The target was a RimJ/RimL family protein N-acetyltransferase from Marinomonas.

Target sequence: MKTELQLRPANMNDADCLLAWRNDRATREASLCTARVEVADHIKWLRSAISNDQQRLYIAEVNHRAVGSIRADREGECWILSWTVAPRSRGKGIAQQMLKCFIEGCNETLLAQIKVNNIASQKVAVRAGFVLQDVQDGIFFYQRNAD

Starting minibinder: MADDRRRRRRARRALLRALRRFLRNFFINPDNLDERQFRRLVRRLKRAIVRYSAATGDQSLADWFEEYFDDGGDLYLALLQQQ

Here is the predicted structure of the unmutated complex.
Amino acid sequence: MKTELQLRPANMNDADCLLAWRNDRATREASLCTARVEVADHIKWLRSAISNDQQRLYIAEVNHRAVGSIRADREGECWILSWTVAPRSRGKGIAQQMLKCFIEGCNETLLAQIKVNNIASQKVAVRAGFVLQDVQDGIFFYQRNAD
Amino acid sequence: MADDRRRRRRARRALLRALRRFLRNFFINPDNLDERQFRRLVRRLKRAIVRYSAATGDQSLADWFEEYFDDGGDLYLALLQQQ
């Protein structure tokens, strides 16, 4: 029996878990920017992200526990998605569930920019209906059109 | 030259077609692939990557393919196991 994943808006109480997830080695290596994020920069970014209508940041929860995050950044008429699974929750289909949940609530064109080496995220995107549009400098550019 | 630009565009379109075919079969319908079919998809993708790299000078996909999908690549073996 599947436990249903839910998305809620992030708030400042999520700062520590989001930072820890972002600075995990596997997360950094999969990200377009691999540098560790400093606490002060993270807090500043998060405060802006939750008060900005050009960004949407959600926490994914299963049984009231945070298991990941999904972020959408406005890009023209589209949103660029990024997602992260909490290290302890990996290998359980969480990324696929988060993306499905986000898509059900959003009928807009979605983009994803994923390193060629990030096979796990590419699999998630392809299974969610994203289609490869371009490849440049080791990055796959995916798009999912609105229905 | 006009011929070079046209060659680059054709190589890019062919690469995108090969990648889309590979990704669809490998990530969505992996259970429908036997080993022979999988090897053909990988070979077609390799050829498209080589042509693209030659036409554009962009080696990033060739490096990625050699690391993960060439014979004996760690990701190739891991992906076969991740049904």

All structures and effects on binding described here were computed with a model rather than measured.

The first variant carried the binder mutations R12N/I28F/Y52S. R12 had formed a salt bridge with target D134 and a hydrogen bond to the backbone of V135, while I28 rested on target V126 and Y52 grazed V135. The variant was a poorer predicted binder than the starting design. N12 hardly reached either partner and S52 made no stable contact, although F28 added target R127 and binder L23 settled against target F140. Asparagine is short and neutral, so the missing charge pair may have outweighed the extra packing.

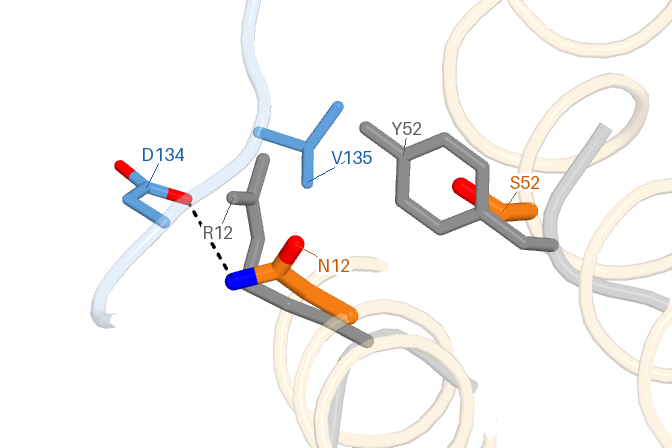
R12N and Y52S near target D134 and V135, with old side chains in gray, new ones in orange and target residues in blue. In every panel, a dashed line is a polar contact in that particular model; only those that persist from model to model count as bonds in the text.

R12L/I28R replaced the same salt-bridging arginine and the isoleucine on target V126. Together, these mutations were predicted to impair binding. R28 still lay against V126, but L12 only brushed target D134 and V135. A leucine side chain offers neither a charge nor a hydrogen bond donor, which probably left this polar site poorly matched.

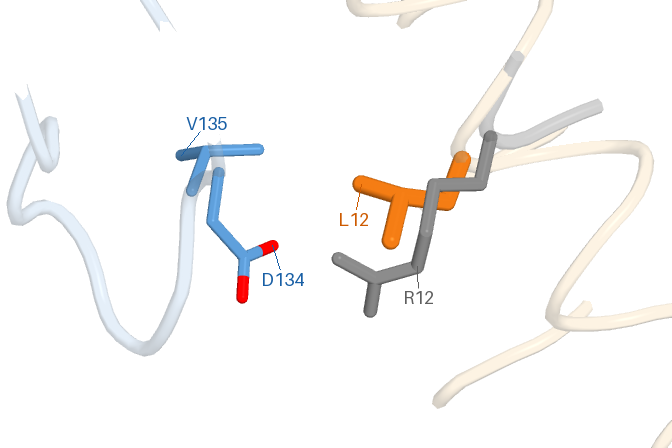
R12L beside target D134 and V135.

In R12Y/Y52V, tyrosine replaced the arginine bonded to target D134 and V135, and valine replaced the tyrosine at the edge of V135. The model rated this variant less likely to bind, so the starting design remained the running best. Y12 packed against D134 and hydrogen bonded to both it and the V135 backbone, while V52 had no lasting contact. Hydrogen bonds may not have made up for the positive charge, though Y52V could also have contributed.

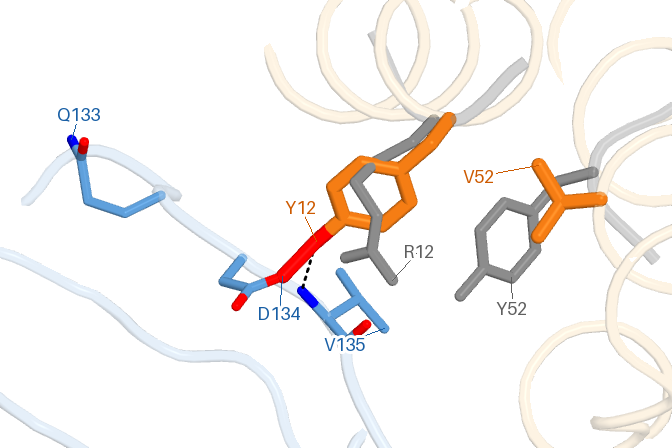
R12Y and Y52V with target Q133, D134 and V135.

L23S/L80V changed two binder leucines: L23 in helix 1 lightly touched target Q122, V126, L132, F140 and Y142, and L80 in helix 4 had no stable partner. The result was a better predicted binder and became the running best. S23 only grazed V126, while V80 made a backbone hydrogen bond to target K123. Elsewhere, binder R20 gained packing against target L132, as did binder Y76 against target I119. The smaller side chains may have let the helices settle more favorably, but neither mutation was tested alone.

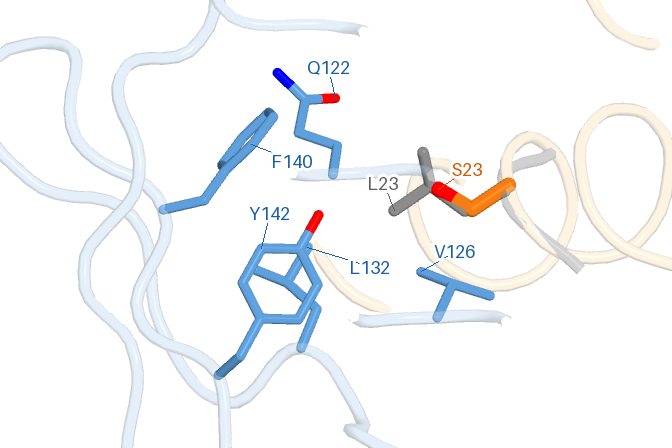
L23S among target Q122, V126, L132, F140 and Y142.

Next came L16W/Y68H. In the running best, L16 lay across target strand residues L132, Q133 and D134, and Y68 leaned on target I119. This pair was predicted to impair binding severely. The model could not place the binder with confidence, so no new contacts could be read. One possibility is that tryptophan was too bulky for the space between binder helix 1 and the strand.

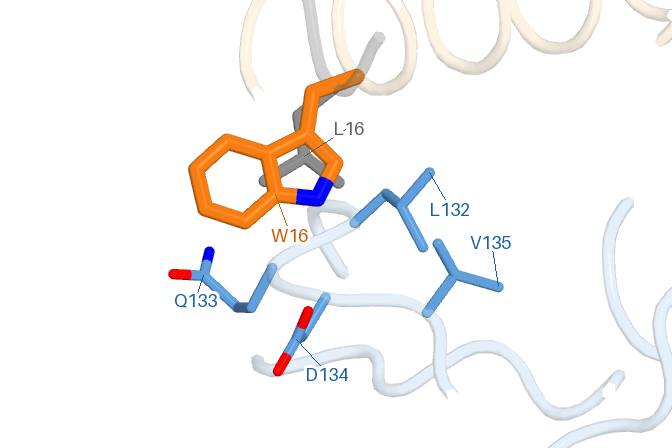
L16W beside target L132, Q133, D134 and V135.

N32R/Q83D put charges at two binder loop positions. N32 had no regular contact with the target, whereas Q83 rested against target A120 and K123. The variant was less likely to bind, by the model. Neither new residue held a contact, and although binder S23 gained packing on target V126, binder Y68, Y76 and L79 all lost theirs on target I119. Uncovering that hydrophobic side chain was a plausible cost.

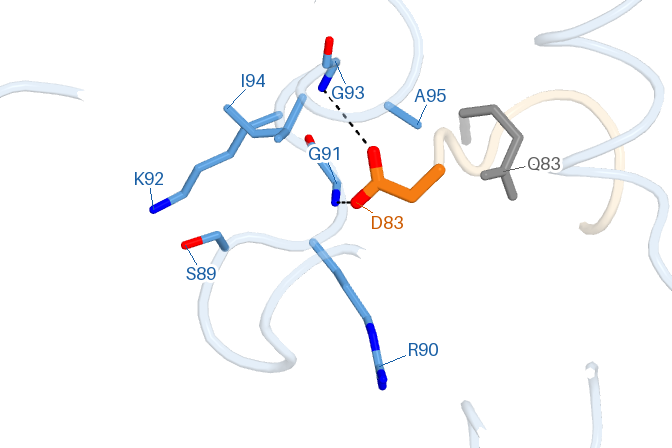
Q83D, with the old binder laid onto the new pose and target residues S89 through A95 drawn.

R12T/D58Y/S60N altered three polar contacts. R12 paired with target D134, D58 hydrogen bonded to the backbone of target D137 despite their like charges, and S60 touched D137 and bonded to the backbone of target G138. This was a far poorer predicted binder. Y58 packed against D137 and G138 and took up the G138 hydrogen bond, but T12 scarcely reached the strand and N60 disengaged. Packing shifted elsewhere too, with binder R20, L61 and Y68 losing contacts and S23 and W64 gaining them. Removing a repulsion apparently did not offset the loss of the salt bridge and other contacts.

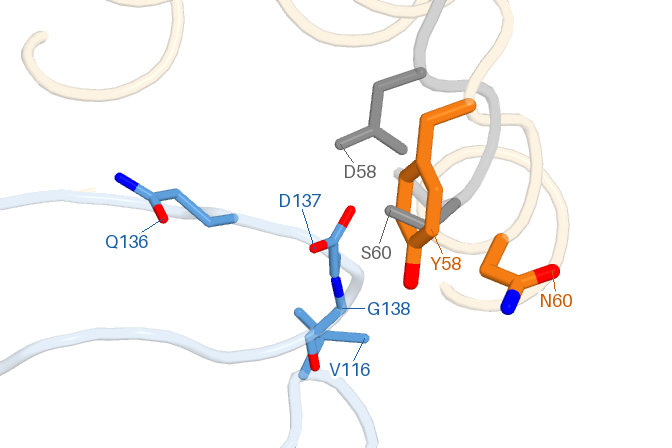
D58Y and S60N near target V116, Q136, D137 and G138.

R12N/L16N/D58K replaced the arginine paired with target D134, the leucine on target L132 through D134 and the aspartate next to target D137. By the model, the variant was much less likely to bind, and no reliable bound arrangement emerged. Lysine could in principle complement D137, but removing a salt bridge and a hydrophobic contact on successive turns probably deprived helix 1 of its footing.

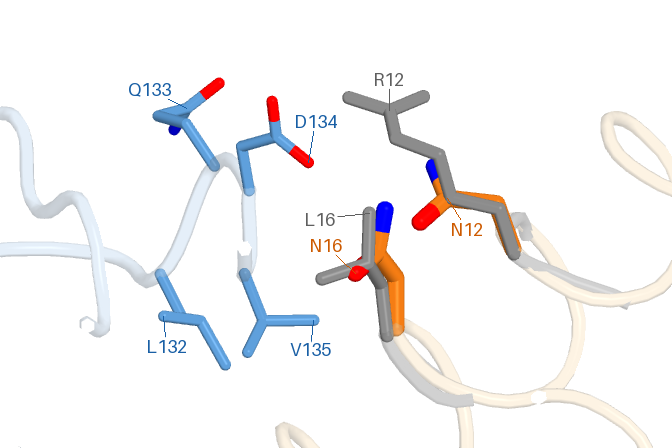
L16N and R12N near target L132 through V135, with the variant laid onto the earlier design's pose.

L19I/Y76A changed a leucine that sat against target L132 and F140 and a tyrosine that covered target I119. Predicted binding fell sharply. I19 kept both partners, but A76 made no stable contact. Binder L79 also came off I119, and R20 and L61 lost packing on the target strand, while S23 gained some on target V126. Loss of the aromatic ring may have loosened helix 4, although the branched isoleucine could also have disturbed helix 1.

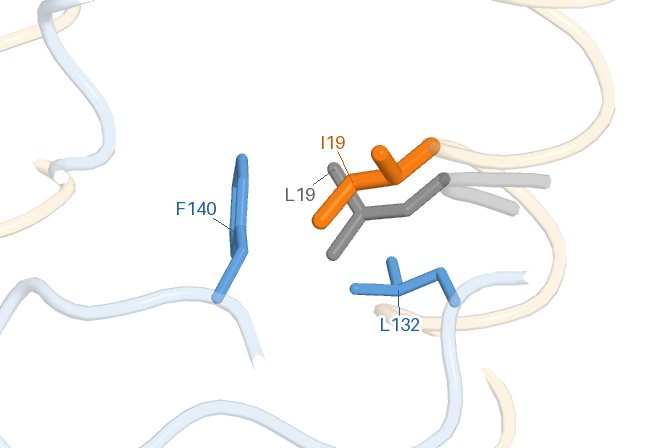
L19I against target L132 and F140.

S23E/L79A lengthened the serine that skimmed target V126 and shortened a leucine lying on target I119. The mutations were predicted to improve binding and were carried forward, with V80, into the new running best. E23 packed against target V126 and Y142 and hydrogen bonded to Y142, while A79 still touched I119. Glutamate has more reach than serine and can accept a hydrogen bond from a tyrosine hydroxyl, a likely benefit that could not be separated from the effect of L79A.

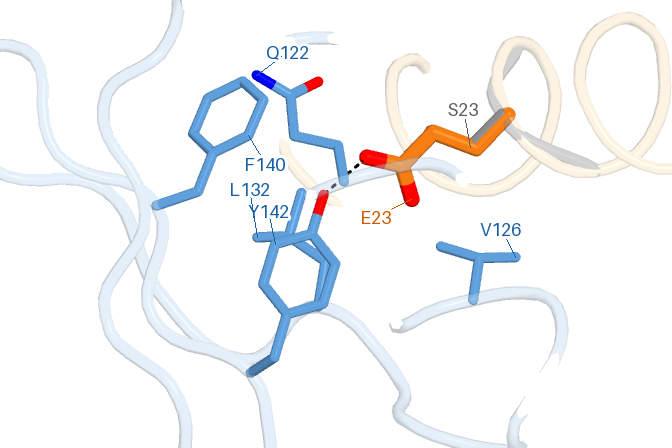
S23E among target Q122, V126, L132, F140 and Y142.

E23L/L61I/W64N changed the glutamate bonded to target Y142 and two residues of binder helix 3. L61 contacted target V116, V135 and F140, and W64 lay on V116 and hydrogen bonded to its backbone. The variant was a poorer predicted binder than the running best. I61 retained its partners, but L23 kept only target V126 and N64 only its packing on V116. Binder Y76, A79 and V80 lost their contacts as well. The missing hydrogen bonds and the release of helix 4 could each have mattered.

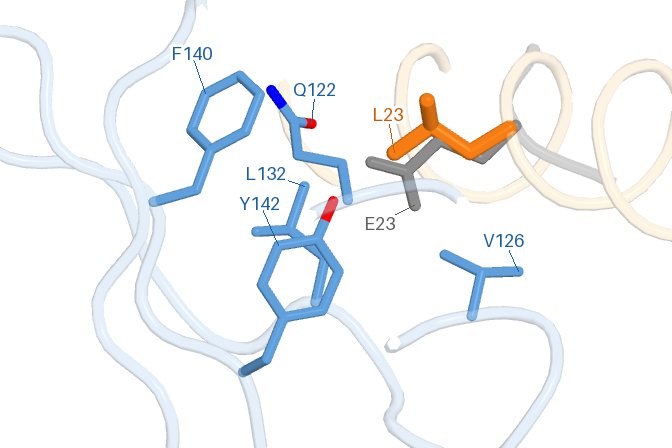
E23L with target Q122, V126, L132, F140 and Y142.

F27D/Y68L exchanged two aromatic residues. F27 spread over I119, Q122, K123 and V126 of a target helix and made a backbone hydrogen bond to R127, while Y68 touched target N117 and I119. The model predicted a large impairment of binding. D27 formed a salt bridge with R127, and binder F26 moved onto part of the vacated surface, but L68 had no stable contact and binder W64 lost its hydrogen bond. An added charge pair seemed a poor substitute for broad aromatic packing.

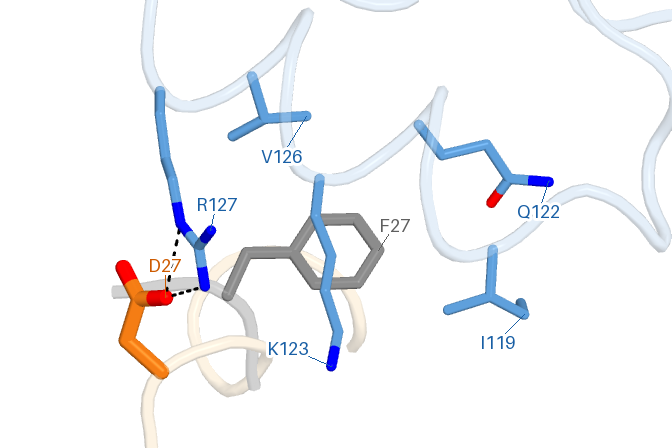
F27D facing target I119, Q122, K123, V126 and R127.

In L16Y/Y76A, the leucine on target L132, Q133 and D134 became tyrosine, and the tyrosine on target I119 became alanine. This variant was far less likely to bind, by the model, and its position on the target was too uncertain to interpret. Crowding at position 16 and lost packing at position 76 were both plausible, since each kind of change had appeared in an earlier steep decline.

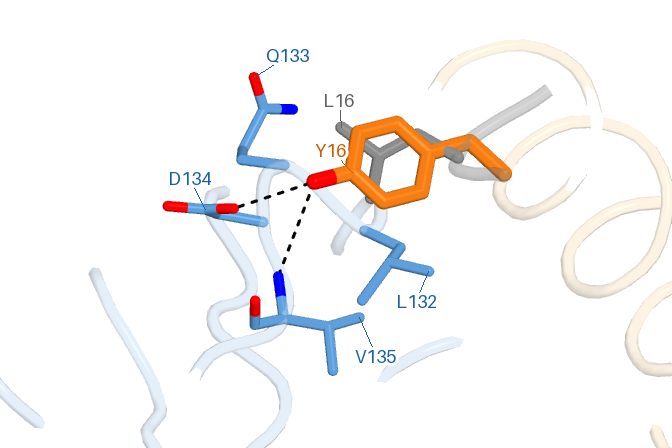
L16Y beside target L132, Q133, D134 and V135.

L16F/D58N put phenylalanine in place of that same strand-facing leucine and neutralized the aspartate near target D137. It was a much poorer predicted binder. F16 kept the leucine's partners and added target V135, while N58 made no lasting contact, so the contacts alone did not explain the drop. Every aromatic tried at position 16 had accompanied a large loss, suggesting that leucine's size and shape suited the site, though none was tested alone.

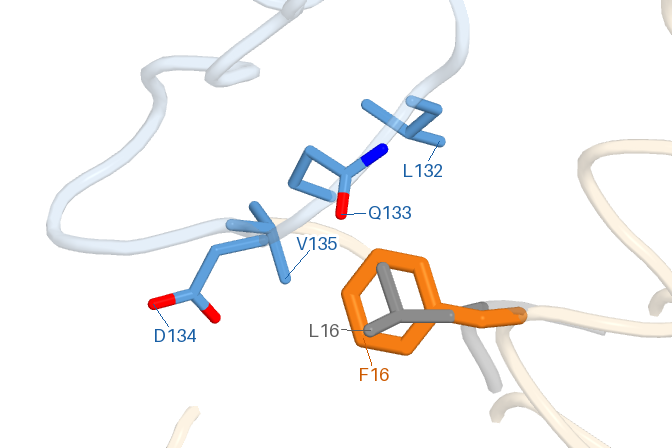
L16F along target L132, Q133, D134 and V135.

R12K/E23Y changed the arginine that engaged target D134 and the V135 backbone, along with the glutamate on target V126 and Y142. The pair was predicted to impair binding. K12 preserved both the salt bridge and the backbone hydrogen bond. Y23 still packed against V126 and Y142, but its hydrogen bond went to target Q122 instead. The bond to Y142 may have been the more useful one, or lysine may have been an imperfect stand-in for arginine.

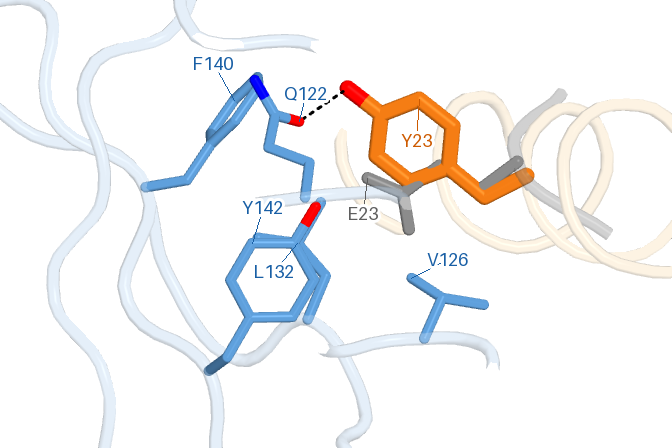
E23Y among target Q122, V126, L132, F140 and Y142.

E23Q/N25A/R44D turned the glutamate on target V126 and Y142 into its amide and changed N25 and R44, neither of which had a stable target contact. The model found this variant more likely to bind, and it became the running best. Q23 kept the hydrogen bond to Y142 without the earlier packing, and A25 and D44 stayed out of the interface. The contacts offered no clear reason for the gain. A neutral amide may be easier to bury than a carboxylate, and alanine may have steadied helix 1.

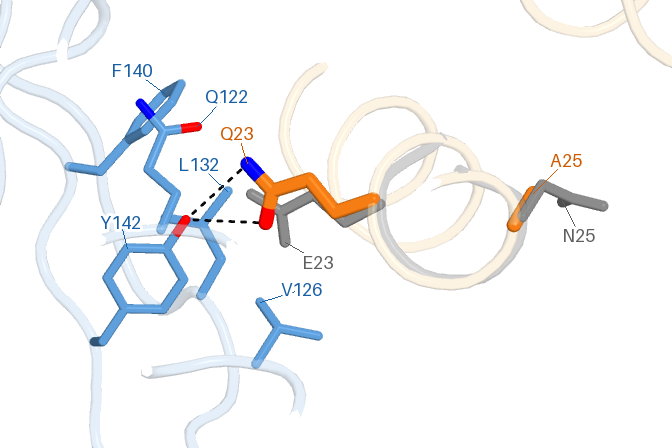
E23Q and N25A, with target Q122, V126, L132, F140 and Y142.

That variant was the best overall. It differed from the starting design by L23Q/N25A/R44D/L79A/L80V and was a far better predicted binder, with a confidently modelled interface.

Final minibinder: MADDRRRRRRARRALLRALRRFQRAFFINPDNLDERQFRRLVRDLKRAIVRYSAATGDQSLADWFEEYFDDGGDLYLAAVQQQ

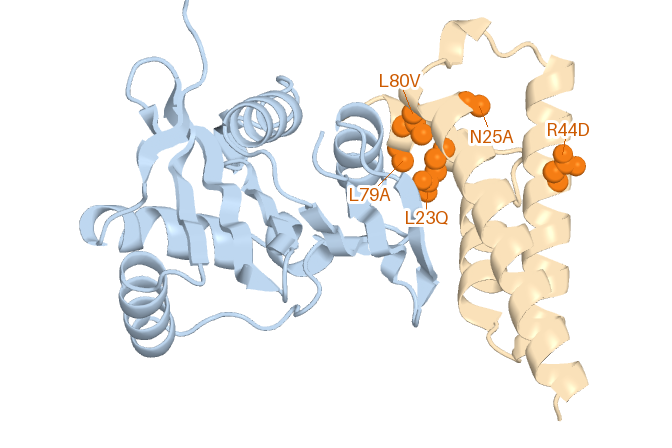
The whole final complex, with the target in pale blue, the binder in pale orange and side chains that differ from the start as orange spheres.

Because mutations always came in groups, the preferences of single positions remained inferences. Along the target's strands, the predictions favored arginine at binder position 12 to pair with target D134, leucine at 16 to lie across target L132 through D134, and hydrophobic packing from L19 onto target L132 and F140. Binder R20 and L61 supported this side of the interface. At position 23, they favored a polar side chain able to hydrogen bond to target Y142, either glutamate or, in the best design, glutamine.

On the target's helix and adjoining loop, the predictions favored aromatic side chains: binder F27 across the helix face, W64 on target V116, and Y68 and Y76 around target I119. Binder I28 added packing on target V126, while the smaller A79 and V80 sufficed in helix 4. The predictions argued against replacing R12, putting an aromatic or a small polar residue at position 16, uncovering target I119, or trading the broad packing of F27 for a salt bridge.